Mutating an antibody Fv against a Prunus RGA2-like protein

The target was the disease resistance protein RGA2-like from Prunus, possibly a single domain of it. The site spanned a short helix, the loop after it and a nearby strand.

Target sequence: MVALPEWFQGAANTLQLLFIARCENLEALPEWLRSFISLTKLIIRGCQKLSSLPEGMRSLTSLRDLRIENCLGLERRCQRDIGEDWPKISHVPHVSFHLFD

Starting Fv, heavy chain (HC) and light chain (LC): VH: EVQLQESGPSLVKPSQTLSLTCSVTGDSITRDLWSWIRKFPGNKLEYMGYIYSSGGTYYHPSLKSRISITRDTSKNQYYLQLNSVTTEDTATYYCARSYGGYWGQGTSVTVSS VL: DIVLTQSPATLSVTPGDSVSLSCRASQSVGKNLHWYQQKSHESPRLLIKYTSTSMSGIPSRFSGSGSGTDFTLSINSVETEDFGMYFCQQDKGNPLTFGGGTKLEIK

This is the structural model for those sequences.
Amino acid sequence: MVALPEWFQGAANTLQLLFIARCENLEALPEWLRSFISLTKLIIRGCQKLSSLPEGMRSLTSLRDLRIENCLGLERRCQRDIGEDWPKISHVPHVSFHLFD
Amino acid sequence: EVQLQESGPSLVKPSQTLSLTCSVTGDSITRDLWSWIRKFPGNKLEYMGYIYSSGGTYYHPSLKSRISITRDTSKNQYYLQLNSVTTEDTATYYCARSYGGYWGQGTSVTVSS
Amino acid sequence: DIVLTQSPATLSVTPGDSVSLSCRASQSVGKNLHWYQQKSHESPRLLIKYTSTSMSGIPSRFSGSGSGTDFTLSINSVETEDFGMYFCQQDKGNPLTFGGGTKLEIK
């Protein structure tokens, strides 16, 4: 899967949890993610080709918990001090990373 | 103004466990990730591992069998344990925020009989 | 492991000289190459991230370039405060690795 299905947009104003897992060919998260205004938890796991977060992450002001697991490119880009995507998520209280073998 | 300060023994005997503490002020260790890095005689630097805000860890493969990184969030401290040390573990040990955005002052550890 | 080879090991210069420090990776790291400075009696400091992006407060005489496997840190008109060790570091893959360093010393 190279892009998220369009039907996710239909749940934008009510969805509180989004878990994106083992999307090995997914190259980008879409900018329409910004419309998920009720989202409080986002988990991205095993998406090795994701290389950046969309600017729409800044609009997810209800987001409390962001977990980035087995996504090495995103892990690098989301590091405080170094990562170029950190400003997009600096409002999120709990940002966590994990690598599983 | 985050500050990181390493503490622990400066001398450890071979086969013992090296235990170091990183005390963090001006930032919470429950955010970001936090590293242990060492510099050997001869100026070679090595990432030993890091602890994520979740409490999960990553360890350098060559150290995986003898390293442990833990934390105490109530004290805002994280720790390094390195088991079964040899003279080849003689180094200056640094704690750091993230992969090296801010570093502690470093603590010199000698492994000798 | 991705091996970073820095050259030269030591570079002896007079203040005012311009210099280039080389870092070569054993496999492509794209732009995931960073430069650190360590002066005597100090901890390492991040100078340049992602090949060419200067950290805040770093003098403009420092610049980085390159991509893939070949990278350069340039210092135009070296000042006395610049002497010390310089390390490259990659974060393309695990484990994260440093180069062996280049010592910049006064002639």

Numbering runs sequentially along each chain. Binder residues are marked HC or LC, and unmarked residues belong to the target. The helix presented Glu75 and Arg76, the loop ran from Gln79 to Glu84, and the strand from His94 to His98. None of these binders was made or assayed, so all structures and binding effects are predictions. Each design was built on the current lead, initially the starting Fv, and compared with it.

1. The first design carried LC p.Asp91Asn, in CDR-L3, where the aspartate lay against Arg76 and hydrogen-bonded to it through the backbone. It was predicted to bind worse and was set aside. The complex could not be modelled reliably. Asparagine keeps the shape of aspartate but drops its charge, so a negative group may be useful beside Arg76.

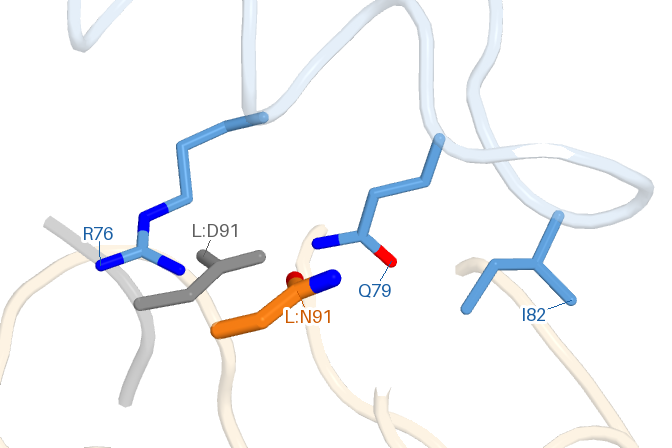
LC p.Asp91Asn near Arg76, Gln79 and Ile82, with the old side chain gray, the new one orange and target residues blue. Each close-up shows one of several predicted models, with close polar atoms joined by dashes; the text counts only contacts that most of the models share.

2. HC p.Arg31Glu and HC p.Asp32Val changed neighboring CDR-H1 residues. The arginine sat close to the like charge of Arg80, while the aspartate touched Arg80 and formed a salt bridge with it. Predicted affinity was far lower, and no dependable binding geometry emerged. Losing the bridge may have outweighed any relief from repulsion, but the mutations were not separated.

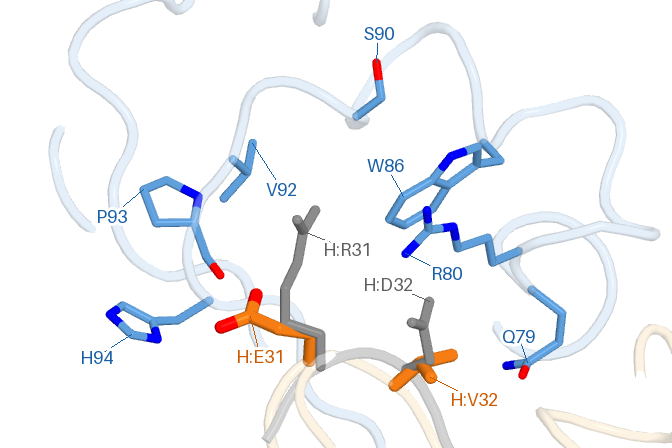
HC p.Arg31Glu and HC p.Asp32Val overlaid on the earlier complex near Gln79, Arg80 and His94.

3. HC p.Tyr102Ser replaced a CDR-H3 tyrosine that rested against Asp81. This design was predicted to bind much worse, and its placement on the target was uncertain. Serine retains a hydroxyl but has neither the ring nor the reach, which suggests that bulk mattered here.

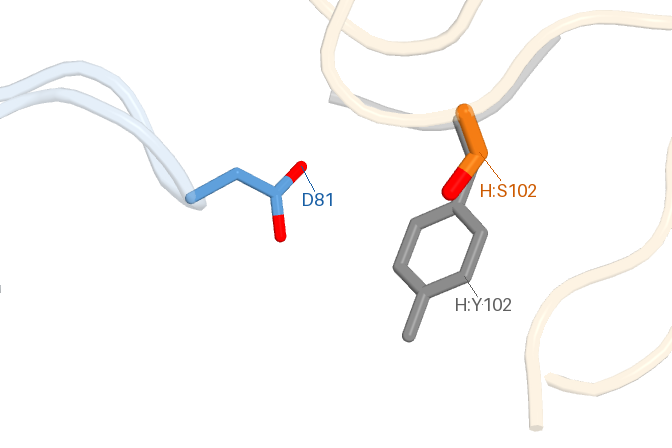
HC p.Tyr102Ser overlaid on the earlier complex beside Asp81.

4. HC p.Ser54Gly in CDR-H2 was paired with HC p.Gly101Ile in CDR-H3. The serine only grazed Ser96, Phe97 and His98, and the glycine hardly reached Asp81. Predicted affinity was far higher, and this became the current lead. HC Ile101 now lay against Asp81 and Ile82. HC Gly54 made little contact, but its neighbor HC Ser53 settled against Ser96 and Phe97, bonding backbone to backbone with the latter. A salt bridge from HC Lys64 to Asp101 was lost. Added nonpolar contact and a closer fit to the strand could both have helped.

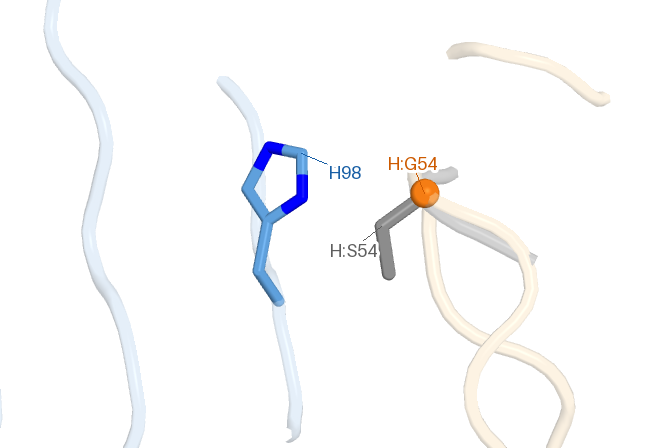
HC p.Ser54Gly beside His98, with the earlier binder overlaid on the new complex.

5. The next design combined HC p.Asp32His with LC p.Leu96Tyr. The aspartate held its salt bridge to Arg80, and the CDR-L3 leucine only brushed Arg76. The pair was predicted to bind far worse, with no trustworthy model of the complex. Histidine cannot supply the negative charge, and tyrosine may have crowded the space near Arg76.

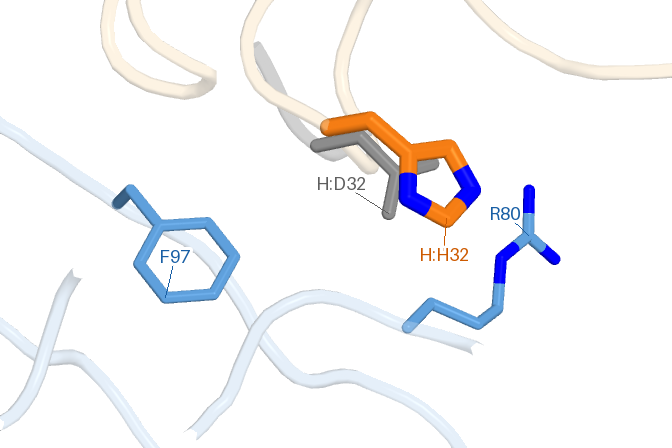
HC p.Asp32His overlaid on the earlier complex near Arg80 and Phe97.

6. HC p.Tyr52Gln and HC p.Ser98Lys came next. The CDR-H2 tyrosine hydrogen-bonded to Glu75 and lay across it, Phe97, His98 and Leu99, while the CDR-H3 serine hydrogen-bonded to Gln79. Predicted affinity fell steeply, and the Fv could not be placed with confidence. Glutamine probably could not replace the broad aromatic surface, though fitting a long, charged lysine may have been equally difficult.

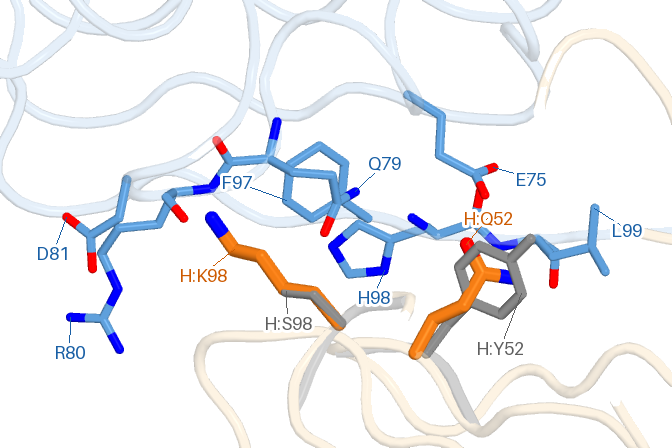
HC p.Tyr52Gln and HC p.Ser98Lys overlaid on the earlier complex near Glu75, Gln79 and Phe97.

7. HC p.Ser53Trp altered the serine that nestled against Ser96 and Phe97 and hydrogen-bonded to the Phe97 backbone. The design was predicted to bind much worse, and its docking was unresolved. Where two backbones approach so closely, there was probably no room for an indole ring.

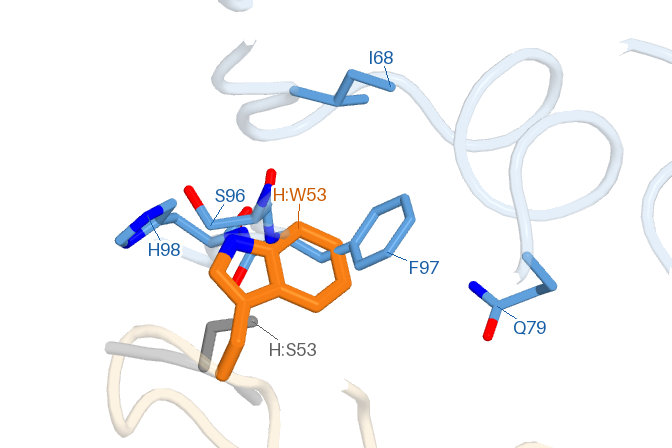
HC p.Ser53Trp overlaid on the earlier complex near Ser96, Phe97 and His98.

8. HC p.Arg97Tyr and HC p.Tyr99Asn both lay in CDR-H3. The arginine bridged to Asp81 and, despite their like charges, touched Arg80 and bonded to its backbone. The tyrosine hydrogen-bonded to Glu75 and Arg76 and leaned on Arg76 and Gln79. Predicted affinity was far lower, with no reliable complex to inspect. Contacts to both helix and loop were at stake, and either mutation could have been responsible.

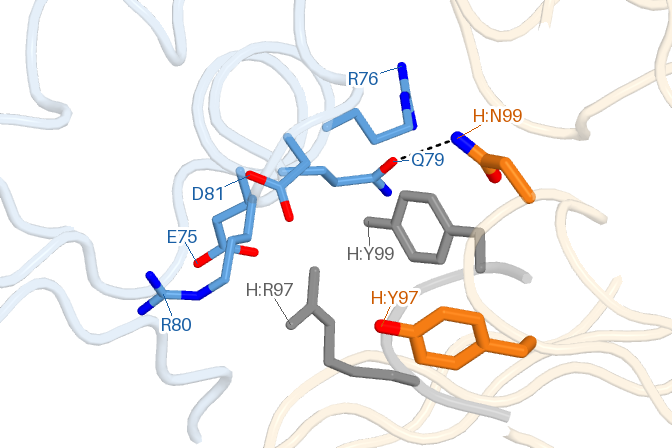
HC p.Arg97Tyr and HC p.Tyr99Asn with Glu75, Arg76, Arg80 and Asp81.

9. HC p.Arg31Tyr exchanged the positive side chain near Arg80 for a neutral ring. Predicted affinity was essentially unchanged, so the current lead stayed. The tyrosine met His94 and Val95, HC Asp32 gained a backbone hydrogen bond with Val95, and HC Tyr102 bonded to Asp81. However, the salt bridges from HC Asp27 to Arg80 and from HC Arg97 to Asp81 disappeared. Gains and losses apparently cancelled.

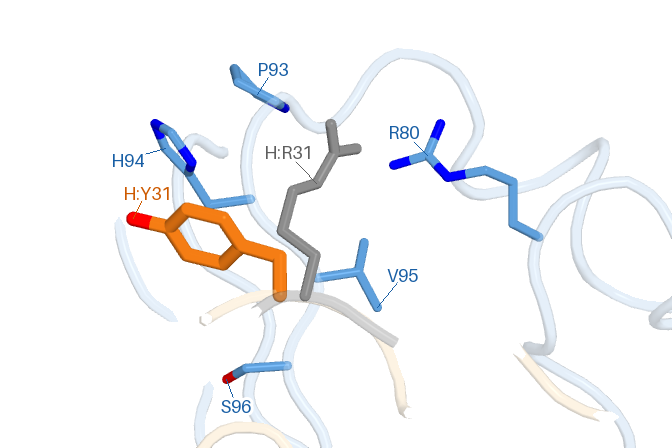
HC p.Arg31Tyr with Arg80, His94 and Val95.

10. HC p.Tyr50Arg replaced a CDR-H2 residue that had no consistent contact with the target. This design was predicted to bind better and took over as the current lead. The arginine formed a salt bridge with Glu75, the likely source of the gain, since its long, positive side chain could reach an acid that the tyrosine had not engaged. Elsewhere, HC Leu33 met Phe97 and LC Lys31 bridged to Glu84, while HC Tyr99 lost its hydrogen bond to Arg76.

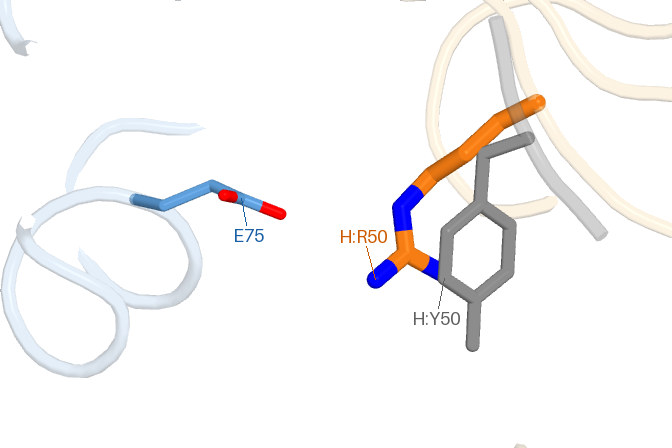
HC p.Tyr50Arg beside Glu75.

11. HC p.Arg31Tyr returned, together with LC p.Tyr50Leu in CDR-L2. In the current lead, the arginine still neighbored Arg80 but also hydrogen-bonded to His94 and the Pro93 backbone. The LC tyrosine covered Ile82, Gly83 and Glu84 and bonded to the Arg76 backbone. Predicted affinity was higher, and both mutations were carried forward. HC Tyr31 rested on His94, LC Leu50 touched only Glu84, HC Ser53 reached His98 and HC Tyr102 bonded to Asp81, while the HC Asp27 bridge to Arg80 was lost. The contacts do not clearly explain the gain. HC p.Arg31Tyr alone had been neutral, but in a different background, so the leucine cannot simply take the credit.

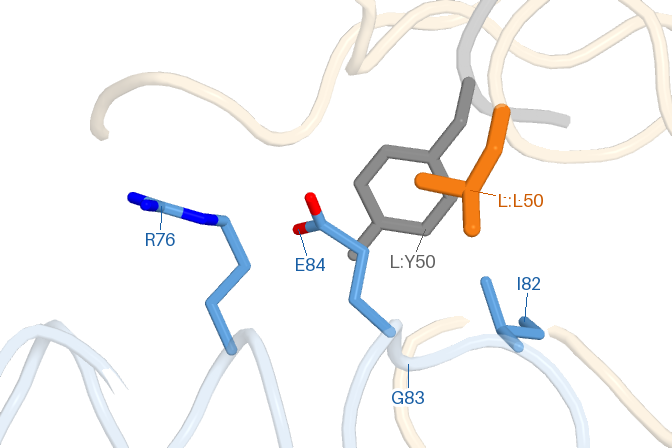
LC p.Tyr50Leu with Arg76, Ile82, Gly83 and Glu84.

12. HC p.Ser53Asn changed the serine that now fitted against Ser96, Phe97 and His98 and bonded to the Phe97 backbone. The design was predicted to bind worse. Asparagine hydrogen-bonded to the backbones of Val95 and Phe97, but the snug fit and the backbone-to-backbone bond were gone. Together with the tryptophan result, this suggested that the position needed a small side chain.

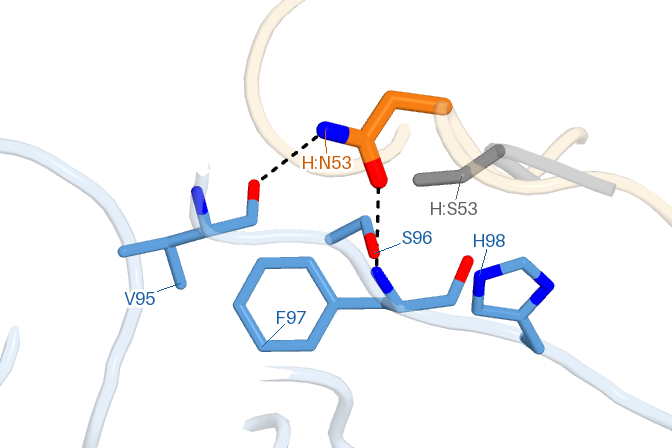
HC p.Ser53Asn beside the strand from Val95 to His98.

13. HC p.Asp32Ala was combined with HC p.Tyr102Val. The aspartate bridged to Arg80 and shared a backbone hydrogen bond with Val95, and the tyrosine bonded to Asp81. Predicted affinity dropped sharply. Alanine kept only the backbone bond, valine made no lasting contact, and HC Ile101 came away from Asp81. New hydrogen bonds to His94 and Gln79 apparently could not compensate for the weakened hold on Arg80 and Asp81.

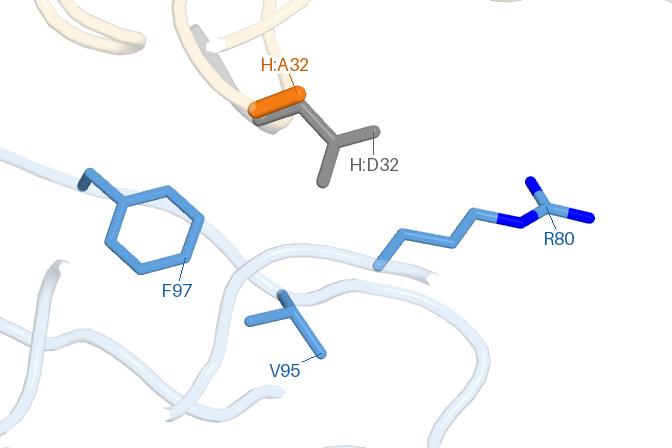
HC p.Asp32Ala with Arg80, Val95 and Phe97.

14. HC p.Asp32Met and LC p.Asn32Trp replaced the salt-bridge partner of Arg80 and a CDR-L1 residue that only skimmed Arg76 and Glu84. The result was predicted to bind far worse. Yet methionine kept the Val95 backbone bond and touched Gln79, Arg80, Trp86, Val95 and Phe97, while tryptophan lay against Arg76 and Arg77. The extra contact may not have repaid the lost charge pair, or the tryptophan may have carried its own cost.

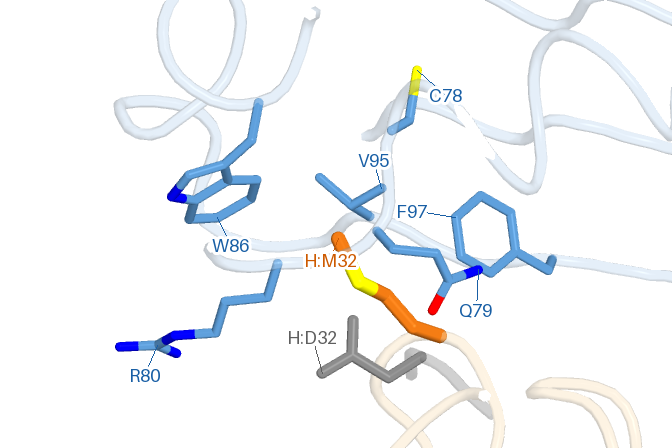
HC p.Asp32Met with Gln79, Arg80, Trp86, Val95 and Phe97.

15. LC p.Leu50Ile and LC p.Asp91Val altered residues that touched Glu84 and Arg76, respectively. Predicted affinity was lower. Both replacements kept those contacts and LC Asn32 gained a hydrogen bond to Arg76, although HC Leu33 left Phe97 and HC Arg97 eased off Arg80. As in design 1, a negative charge beside Arg76 had been removed, a plausible cause, though the isoleucine may have contributed.

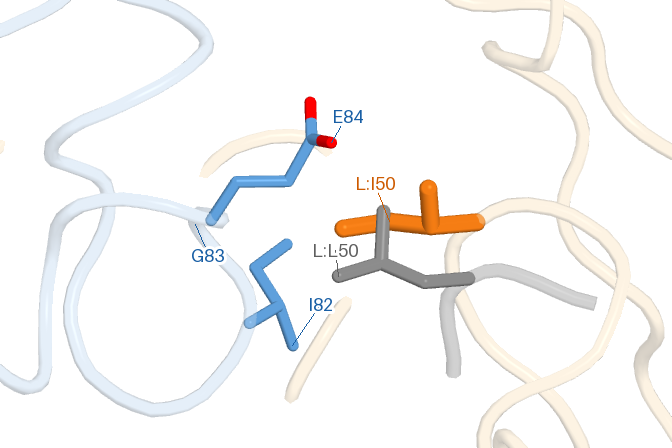
LC p.Leu50Ile with Ile82, Gly83 and Glu84.

16. HC p.Tyr31Gly and HC p.Asp32Thr removed the ring resting on His94 and the acid paired with Arg80. This design was predicted to bind much worse. The Fv adopted a different pose, with the glycine making only glancing contact with Arg22 and Asn70, and the threonine with Asn70 and Leu99. The original pair probably helped hold CDR-H1 in place.

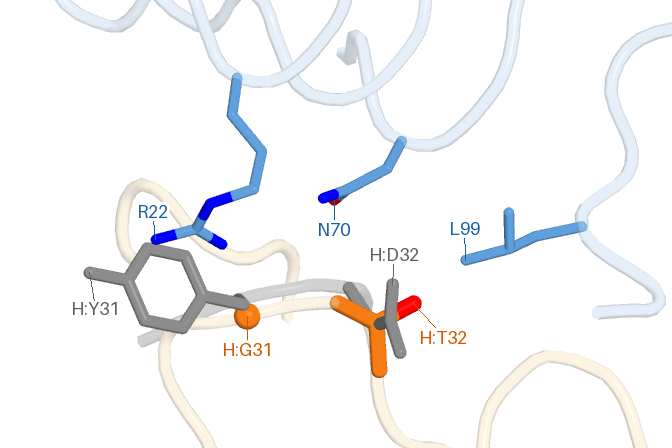
HC p.Tyr31Gly and HC p.Asp32Thr near Arg22, Asn70 and Leu99, with the earlier binder overlaid on the new complex.

17. HC p.Ser98Asp accompanied HC p.Tyr99Phe. The serine lightly touched Gln79 and Arg80, while the tyrosine hydrogen-bonded to Glu75 and lay against Arg76 and Gln79. Predicted affinity was far lower. Both new residues contacted Gln79, but phenylalanine, lacking the hydroxyl, lost the Glu75 bond and also left Arg76. That loss may explain the result, although the added negative charge was not tested separately.

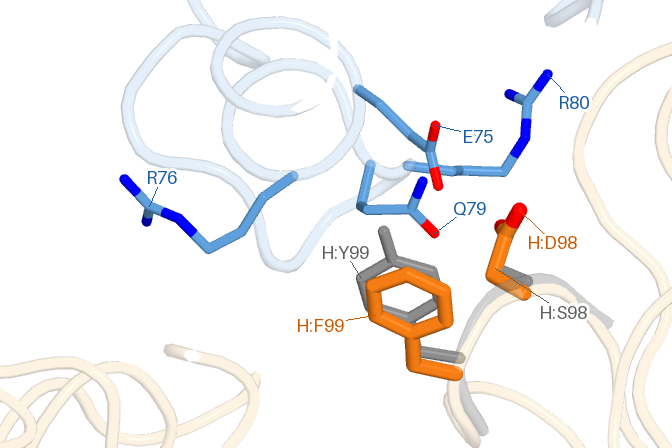
HC p.Ser98Asp and HC p.Tyr99Phe with Glu75, Arg76, Gln79 and Arg80.

The best design overall was design 11, which carried HC p.Arg31Tyr, p.Tyr50Arg, p.Ser54Gly and p.Gly101Ile, along with LC p.Tyr50Leu. It was predicted to bind far better than the starting Fv, and its interface was modelled with confidence.

Final Fv: VH: EVQLQESGPSLVKPSQTLSLTCSVTGDSITYDLWSWIRKFPGNKLEYMGRIYSGGGTYYHPSLKSRISITRDTSKNQYYLQLNSVTTEDTATYYCARSYGIYWGQGTSVTVSS VL: DIVLTQSPATLSVTPGDSVSLSCRASQSVGKNLHWYQQKSHESPRLLIKLTSTSMSGIPSRFSGSGSGTDFTLSINSVETEDFGMYFCQQDKGNPLTFGGGTKLEIK

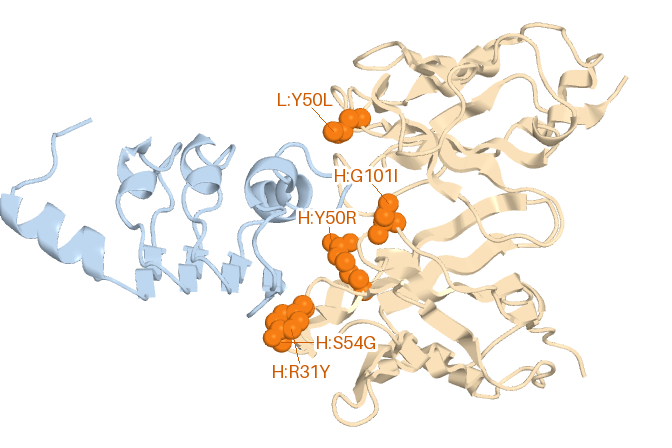
The whole final complex, with the target pale blue, the binder pale orange and side chains that differ from the start as orange spheres.

On the helix, the predictions favored a positive partner for Glu75 at HC Arg50, with hydrogen bonds to the same acid from HC Tyr52 and HC Tyr99, and a negative residue beside Arg76 at LC Asp91. On the loop, they favored an acid facing Arg80 at HC Asp32, a tyrosine reaching Asp81 at HC Tyr102, and nonpolar side chains around Ile82, such as HC Ile101 and LC Leu46. Along the strand, they favored a small residue at HC Ser53, allowing a backbone bond with Phe97, next to the broad ring of HC Tyr52.

The predictions argued against enlarging HC Ser53, shrinking HC Tyr102 or neutralizing LC Asp91. Every design that replaced HC Asp32, HC Tyr52 or HC Tyr99 was also predicted to bind far worse, though always with a second mutation present. The gains all included a change at a position that had little target contact or faced a like charge, whereas added bulk did not make up for giving away an established charge pair.